The binder covered a patch of elongation factor Tu from Enterobacterales where two strands and their neighboring loops meet a short helical segment. This surface mixed hydrophobic side chains with exposed backbone and charges of both signs. Every statement here about binding was inferred from predicted structures, and nothing was measured.

Target sequence: MKKAYATIILFETELGGRKSPIISDRYYACPLFFTTPKELTPHGFDCRMLVNEVGVDIYPGQSKDNIPIIFLSPDEVFPYLKIGTIFDIWENGYIGKGIITKI

Starting 64-residue minibinder: NEEEKEEAIKELKEVFESKGAGELYEENKEFFEPRVTASEIRKAAKYLKLGKATAEDVIEFLAV

Here is the predicted structure of the unmutated complex.
Amino acid sequence: MKKAYATIILFETELGGRKSPIISDRYYACPLFFTTPKELTPHGFDCRMLVNEVGVDIYPGQSKDNIPIIFLSPDEVFPYLKIGTIFDIWENGYIGKGIITKI
Amino acid sequence: NEEEKEEAIKELKEVFESKGAGELYEENKEFFEPRVTASEIRKAAKYLKLGKATAEDVIEFLAV
Repeated sequence: MKKAYATIILFETELGGRKSPIISDRYYACPLFFTTPKELTPHGFDCRMLVNEVGVDIYPGQSKDNIPIIFLSPDEVFPYLKIGTIFDIWENGYIGKGIITKI
Repeated sequence: NEEEKEEAIKELKEVFESKGAGELYEENKEFFEPRVTASEIRKAAKYLKLGKATAEDVIEFLAV
């Protein structure tokens, strides 16, 4: 199974982010949207953030490092990921961002 | 709802069978079917049907 690792940054609730934390009792499912490279930009990519694997809650306004991420279509994503790739996290609007720190 | 989920499961299983992966599905279904939503199943079935994900990719993703 291909895993990438990222720093996840949630916006403050007052800035349009989530009203509640991402709780580590299970994975967090969301699409990620990339601005670069162009191969990743046409649409979002469904992922699961394995916060349950590392036992980490993420509160609005927090950043957490080393969050494992898997994708539904890894062969569409991994060839174009690089350390430093930035993505937006969407949940009825953008609620945060992230940066790939390990592949 | 349960009816939507049952229909989505039937679709996903049919796609697995069409790819020759029916045994892989049956061996792993108990690890993911109780946990997933109809929406997740339909998306996975679509990706598998279109070749955007392999049968193994789908199993690993859904069973995590």

On the binder's third helix, E40 and K43 formed salt bridges with target R48 and D46, while Y47 rested on target L72 and S73. Binder K52, in the following loop, paired with target E76. On the fourth helix, F61 lay against target C47, R48, I70, F71 and L72. Each step mutated the parent sequence, meaning the best binder design up to that point, and was compared with it.

Step 1, Y47H + V64I, gave a much poorer predicted binder. Binder Y47 had covered target L72 and S73, and the terminal V64 had touched target Y27, L50 and I70. The variant could not be placed reliably on the target, so its contacts were unknown. Either the smaller, more polar ring or the bulkier terminus could have been responsible.

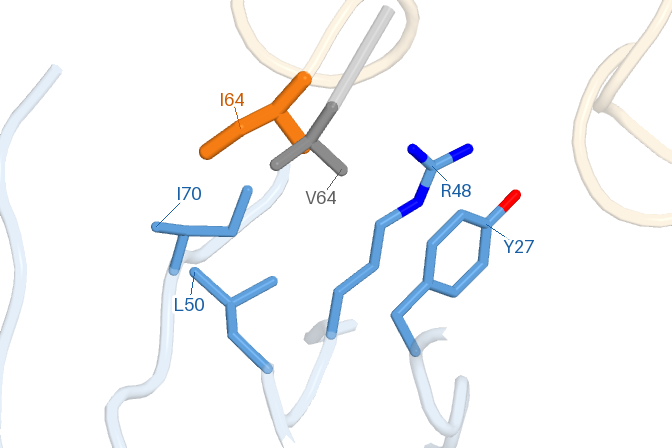
V64I beside target Y27, R48, L50 and I70, with the old side chain in gray, the new one in orange and target residues in blue. In every panel, a dashed line is a polar contact in that particular model; the text goes by what most predictions agree on, which may be fewer bonds.

In step 2, K52R + L62E, predicted affinity decreased sharply. The binder's loop lysine had paired with target E76, and L62 in the fourth helix had made a backbone hydrogen bond to target R48. Arginine preserved the positive charge, and glutamate might seem a natural partner for R48, yet no dependable binding arrangement emerged.

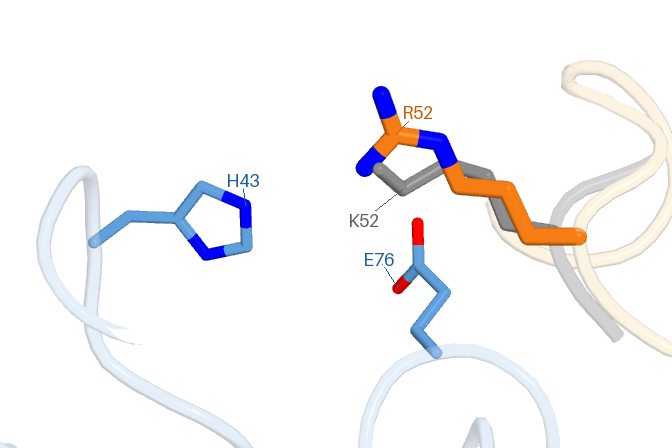
K52R overlaid on the earlier design's pose, near target H43 and E76.

Step 3, K52M, came out ahead in the prediction. Methionine gave up the salt bridge to target E76 and only grazed target H43, S73 and E76. Elsewhere, binder E40 gained a hydrogen bond and packing with target Y27, and binder Y47 reached the backbone of target D46, although binder E60 and V64 lost contact with target M1 and Y27, respectively. A neutral loop residue may have let the third helix settle more favorably. K52M entered the parent sequence.

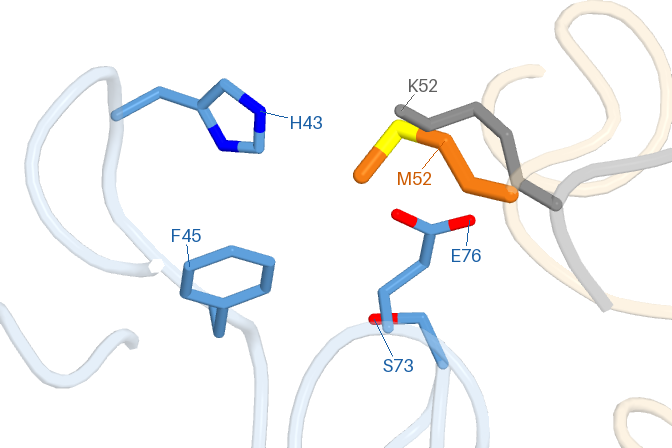
K52M with target H43, F45, S73 and E76.

With L62Q in step 4, predicted affinity decreased. Glutamine hydrogen-bonded to target R48, but the backbone bond made by leucine was gone, and contact with target M1 passed from binder V64 to F61. The new polar interaction was apparently a poor substitute, perhaps because leucine helped position the end of the helix.

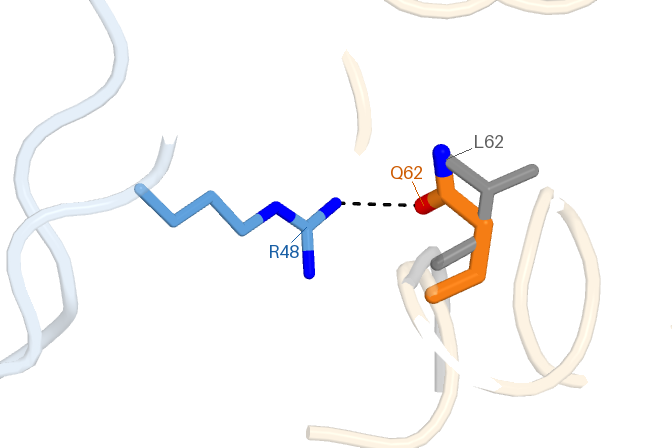
L62Q next to target R48.

Step 5 combined Y47D + F61I and came out far behind in the prediction. Binder Y47 had been hydrogen-bonding to target D46, while F61 spanned the patch around target I70 and L72. The model found no convincing fit for the variant. Both aromatic rings were removed, and aspartate would have brought negative charge near target D46, so either change could have hurt.

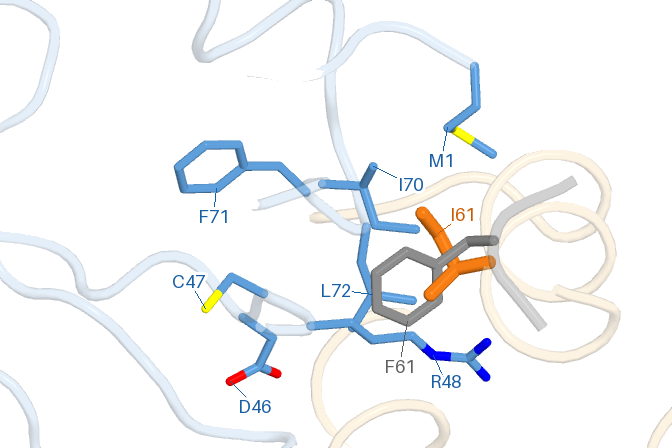
F61I among target M1, D46, C47, R48, I70, F71 and L72.

The E40F + K43I variant of step 6 was a far poorer predicted binder. These third-helix residues had supplied salt bridges to target R48 and D46, and binder E40 also bonded to target Y27. Hydrophobic replacements could supply none of those bonds, which may explain why the complex became uncertain.

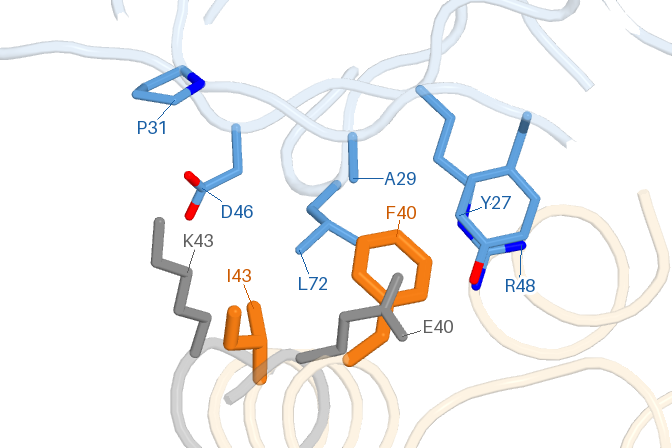
E40F + K43I facing target Y27, A29, P31, D46, R48 and L72.

For Y47K, step 7, predicted affinity decreased greatly. Lysine still touched target L72 and formed a salt bridge with target E76, but tyrosine's hydrogen bonds to target D46 and its packing on D46 and S73 disappeared. Binder E40 left target Y27, and binder R35 approached the like-charged target R26. This single mutation suggested that a new ion pair could not replace a ring that both packed and hydrogen-bonded.

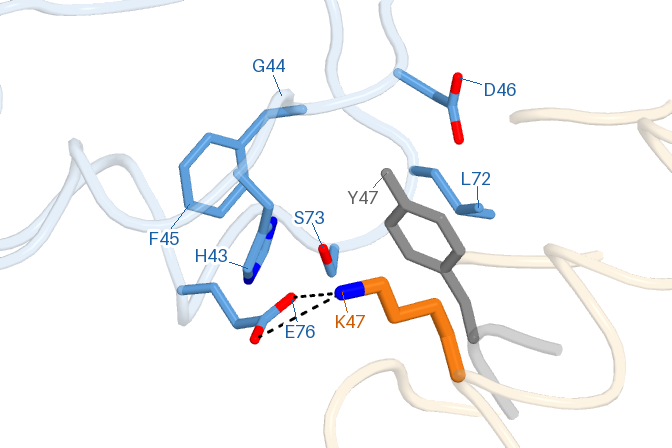
Y47K with target H43, G44, F45, D46, L72, S73 and E76.

K43H, in step 8, left predicted affinity about the same. Histidine on the binder's third helix still packed against target D46, with a hydrogen bond in place of the salt bridge, while binder Y47 lost one of its bonds to that aspartate. A full positive charge thus seemed dispensable here. The parent sequence kept its lysine.

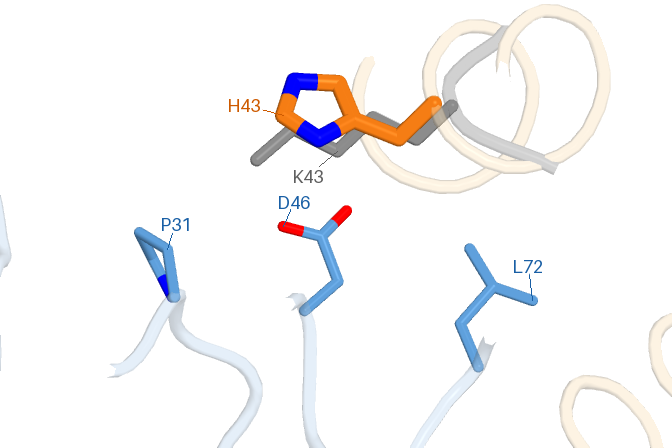
Binder mutation K43H near target P31, D46 and L72.

Step 9, D57Q + F61Y, produced a better predicted binder. On the fourth helix, binder D57 had sat close to the like-charged target D75. Glutamine hydrogen-bonded to that residue instead and kept the packing on target P74. Tyrosine retained the contacts of phenylalanine and added a hydrogen bond to the backbone of target C47. Both changes made chemical sense, though their contributions could not be separated, and both were carried forward.

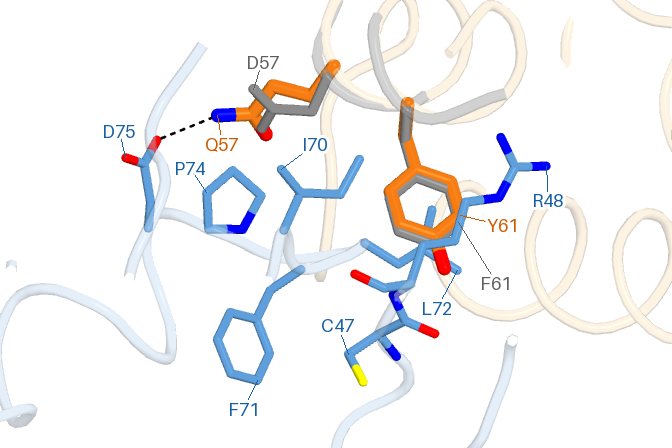
D57Q + F61Y against target C47, R48, I70, F71, L72, P74 and D75.

In step 10, V36E came out roughly level in the prediction. The binder's loop valine had only brushed target Y27 and R48, whereas glutamate formed salt bridges with target R26 and R48 and a hydrogen bond with Y27. However, binder E40 lost its hold on Y27, and binder L62 lost its backbone bond to R48. The new contacts seemed to displace existing ones, and the mutation was not kept.

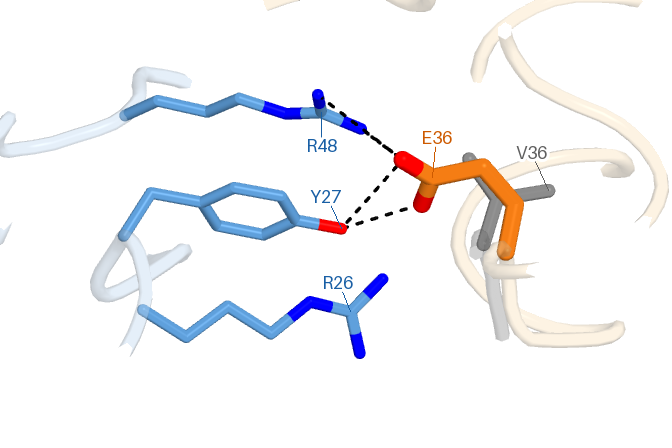
V36E beside target R26, Y27 and R48.

Predicted affinity decreased steeply in step 11, with K43R + Y61L. Binder K43 had paired with target D46, and Y61 had packed across the strands while bonding to the backbone of target C47. No trustworthy complex was obtained. Since arginine kept the charge, loss of the ring and its hydroxyl was the likelier cause, though that was not tested separately.

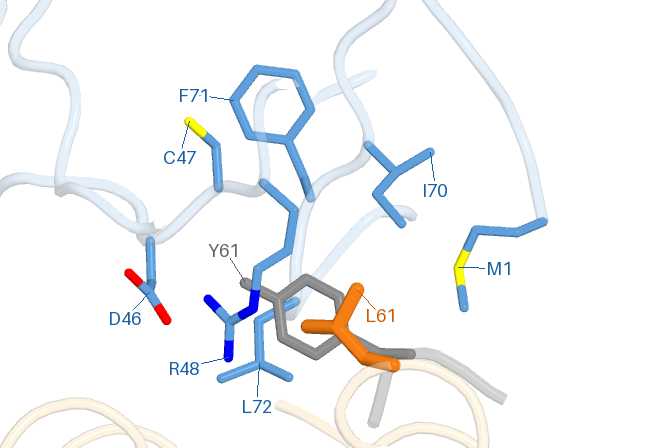
Y61L among target M1, D46, C47, R48, I70, F71 and L72.

With V36A + S39R in step 12, predicted affinity increased. Alanine, like valine, made only glancing contact with target Y27 and R48. Serine on the third helix had lacked a steady partner, but arginine reached target D46 and took over the salt bridge from binder K43. Binder R35 and E60 also gained backbone-mediated hydrogen bonds with target Y27 and M1, respectively. The benefit may have come from this wider adjustment, and the parent sequence took both mutations.

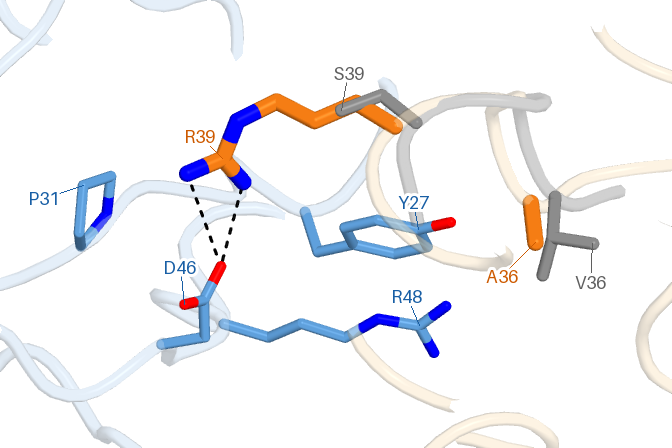
V36A + S39R with target Y27, P31, D46 and R48.

Step 13, A53M + L62R, yielded a much poorer predicted binder. Binder A53, in a loop, had lain just within reach of target L72, and L62 had bonded to target R48 through the backbone. The variant's placement was unresolved. Methionine may have crowded the loop, or arginine may have been repelled by R48.

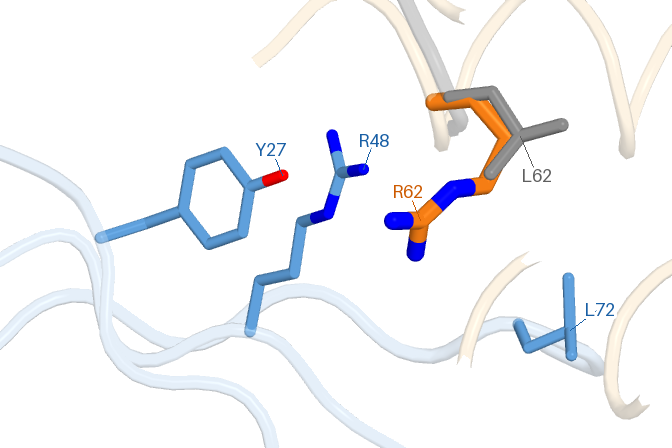
L62R superimposed on the earlier design's pose, near target Y27, R48 and L72.

E40R + Y47F, step 14, finished well behind the parent sequence in the prediction. Binder E40 had engaged target Y27, A29 and R48, so arginine would have set a positive charge against R48. Phenylalanine kept the ring of binder Y47 but lacked the hydroxyl for bonding to target D46. Either loss might explain why no clear binding mode was found.

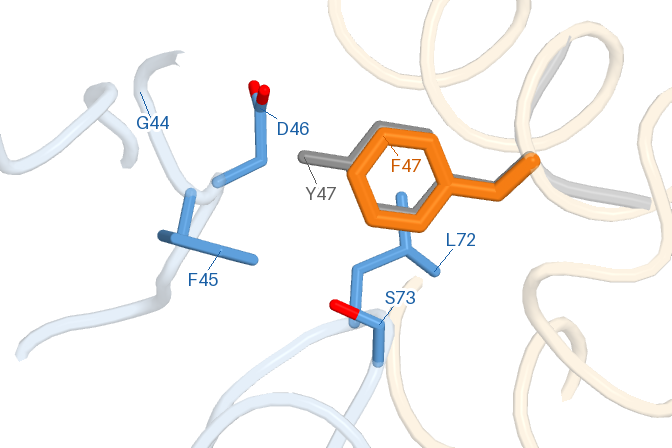
Y47F overlaid on the earlier design's pose, with target G44, F45, D46, L72 and S73.

In step 15, E40D + L62V, predicted affinity decreased by a wide margin. Aspartate still hydrogen-bonded to target Y27 but lost the salt bridge to target R48 and the packing on Y27 and A29. Valine made only faint contact with R48, without the backbone bond, and the salt bridge to target D46 reverted from binder R39 to K43. Both shorter side chains loosened contact with R48, suggesting that geometry mattered even when chemical character was preserved.

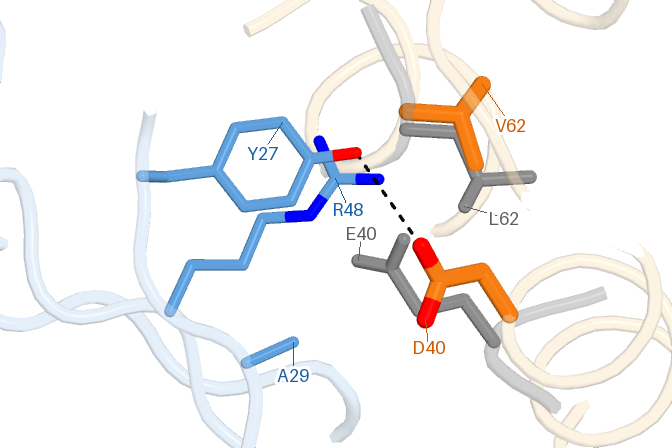
E40D + L62V beside target Y27, A29 and R48.

Step 16, E40M + Y47H, was a far poorer predicted binder, with no well-defined position on the target. Methionine had roughly the reach of glutamate but no charge to offer target R48. Histidine probably could not reproduce tyrosine's span across target D46, L72 and S73.

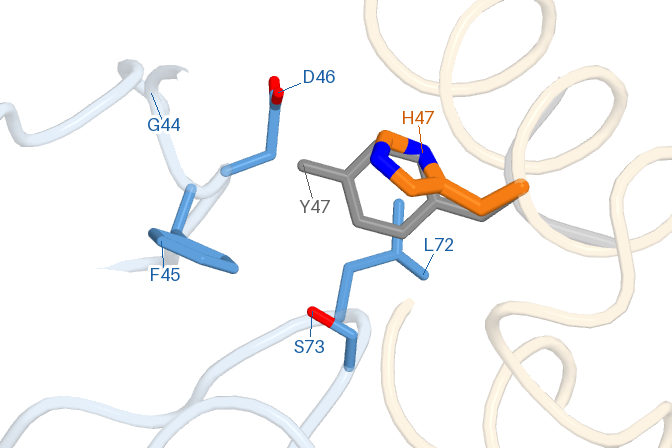
Y47H superimposed on the earlier design's pose, near target G44, F45, D46, L72 and S73.

In step 17, M52Y + L62Y came out far behind in the prediction. Binder M52 had rested on target E76, and L62 had held its backbone bond to target R48. The large rings may have been hard to accommodate, but without a credible complex, contacts could not explain the result.

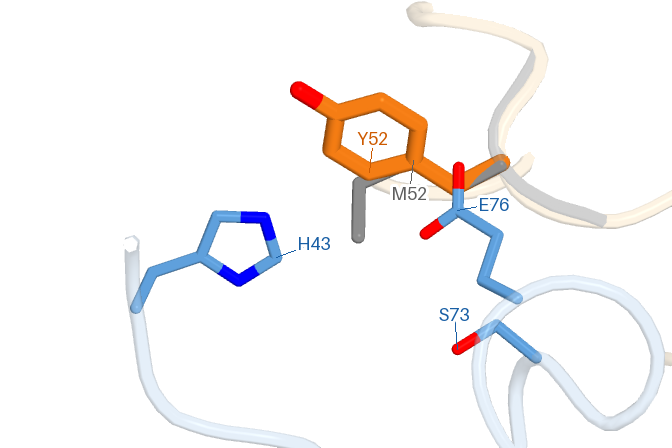
M52Y overlaid on the earlier design's pose, near target H43, S73 and E76.

The best design overall came from step 12 and carried V36A + S39R + K52M + D57Q + F61Y. It was a far better predicted binder than the starting sequence, with a confidently modelled interface.

Final sequence: NEEEKEEAIKELKEVFESKGAGELYEENKEFFEPRATAREIRKAAKYLKLGMATAEQVIEYLAV

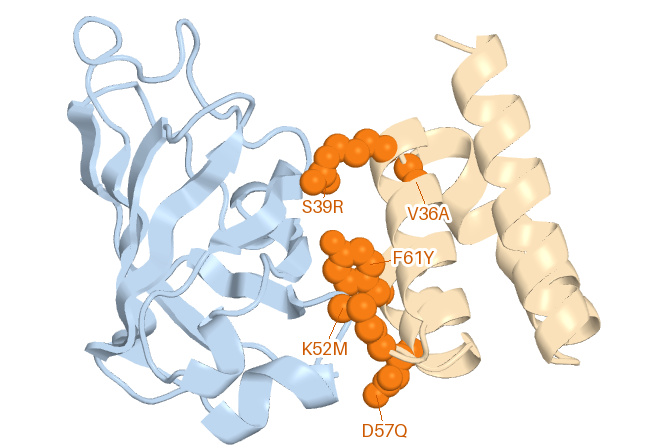
The whole final complex, with the target in pale blue, the binder in pale orange and side chains that differ from the start as orange spheres.

Taken together, the predictions favored a binder anchored around the target strand carrying D46, C47 and R48. They favored tyrosine at binder positions 47 and 61, where a ring could pack near target L72 while a hydroxyl bonded to the strand. Target R48 was best served by glutamate at binder position 40 and a backbone bond from binder L62, and target D46 by a nearby donor or cation, with binder R39 and K43 in the best design. Near the target's acidic D75 and E76, the preferred residues were neutral: glutamine at binder position 57 and methionine at 52.

The predictions argued against removing either aromatic ring, shortening or neutralizing binder E40, or replacing binder L62, although only Y47K and L62Q tested such changes singly. They also gave no reason to add salt bridges at the expense of existing packing and hydrogen bonds.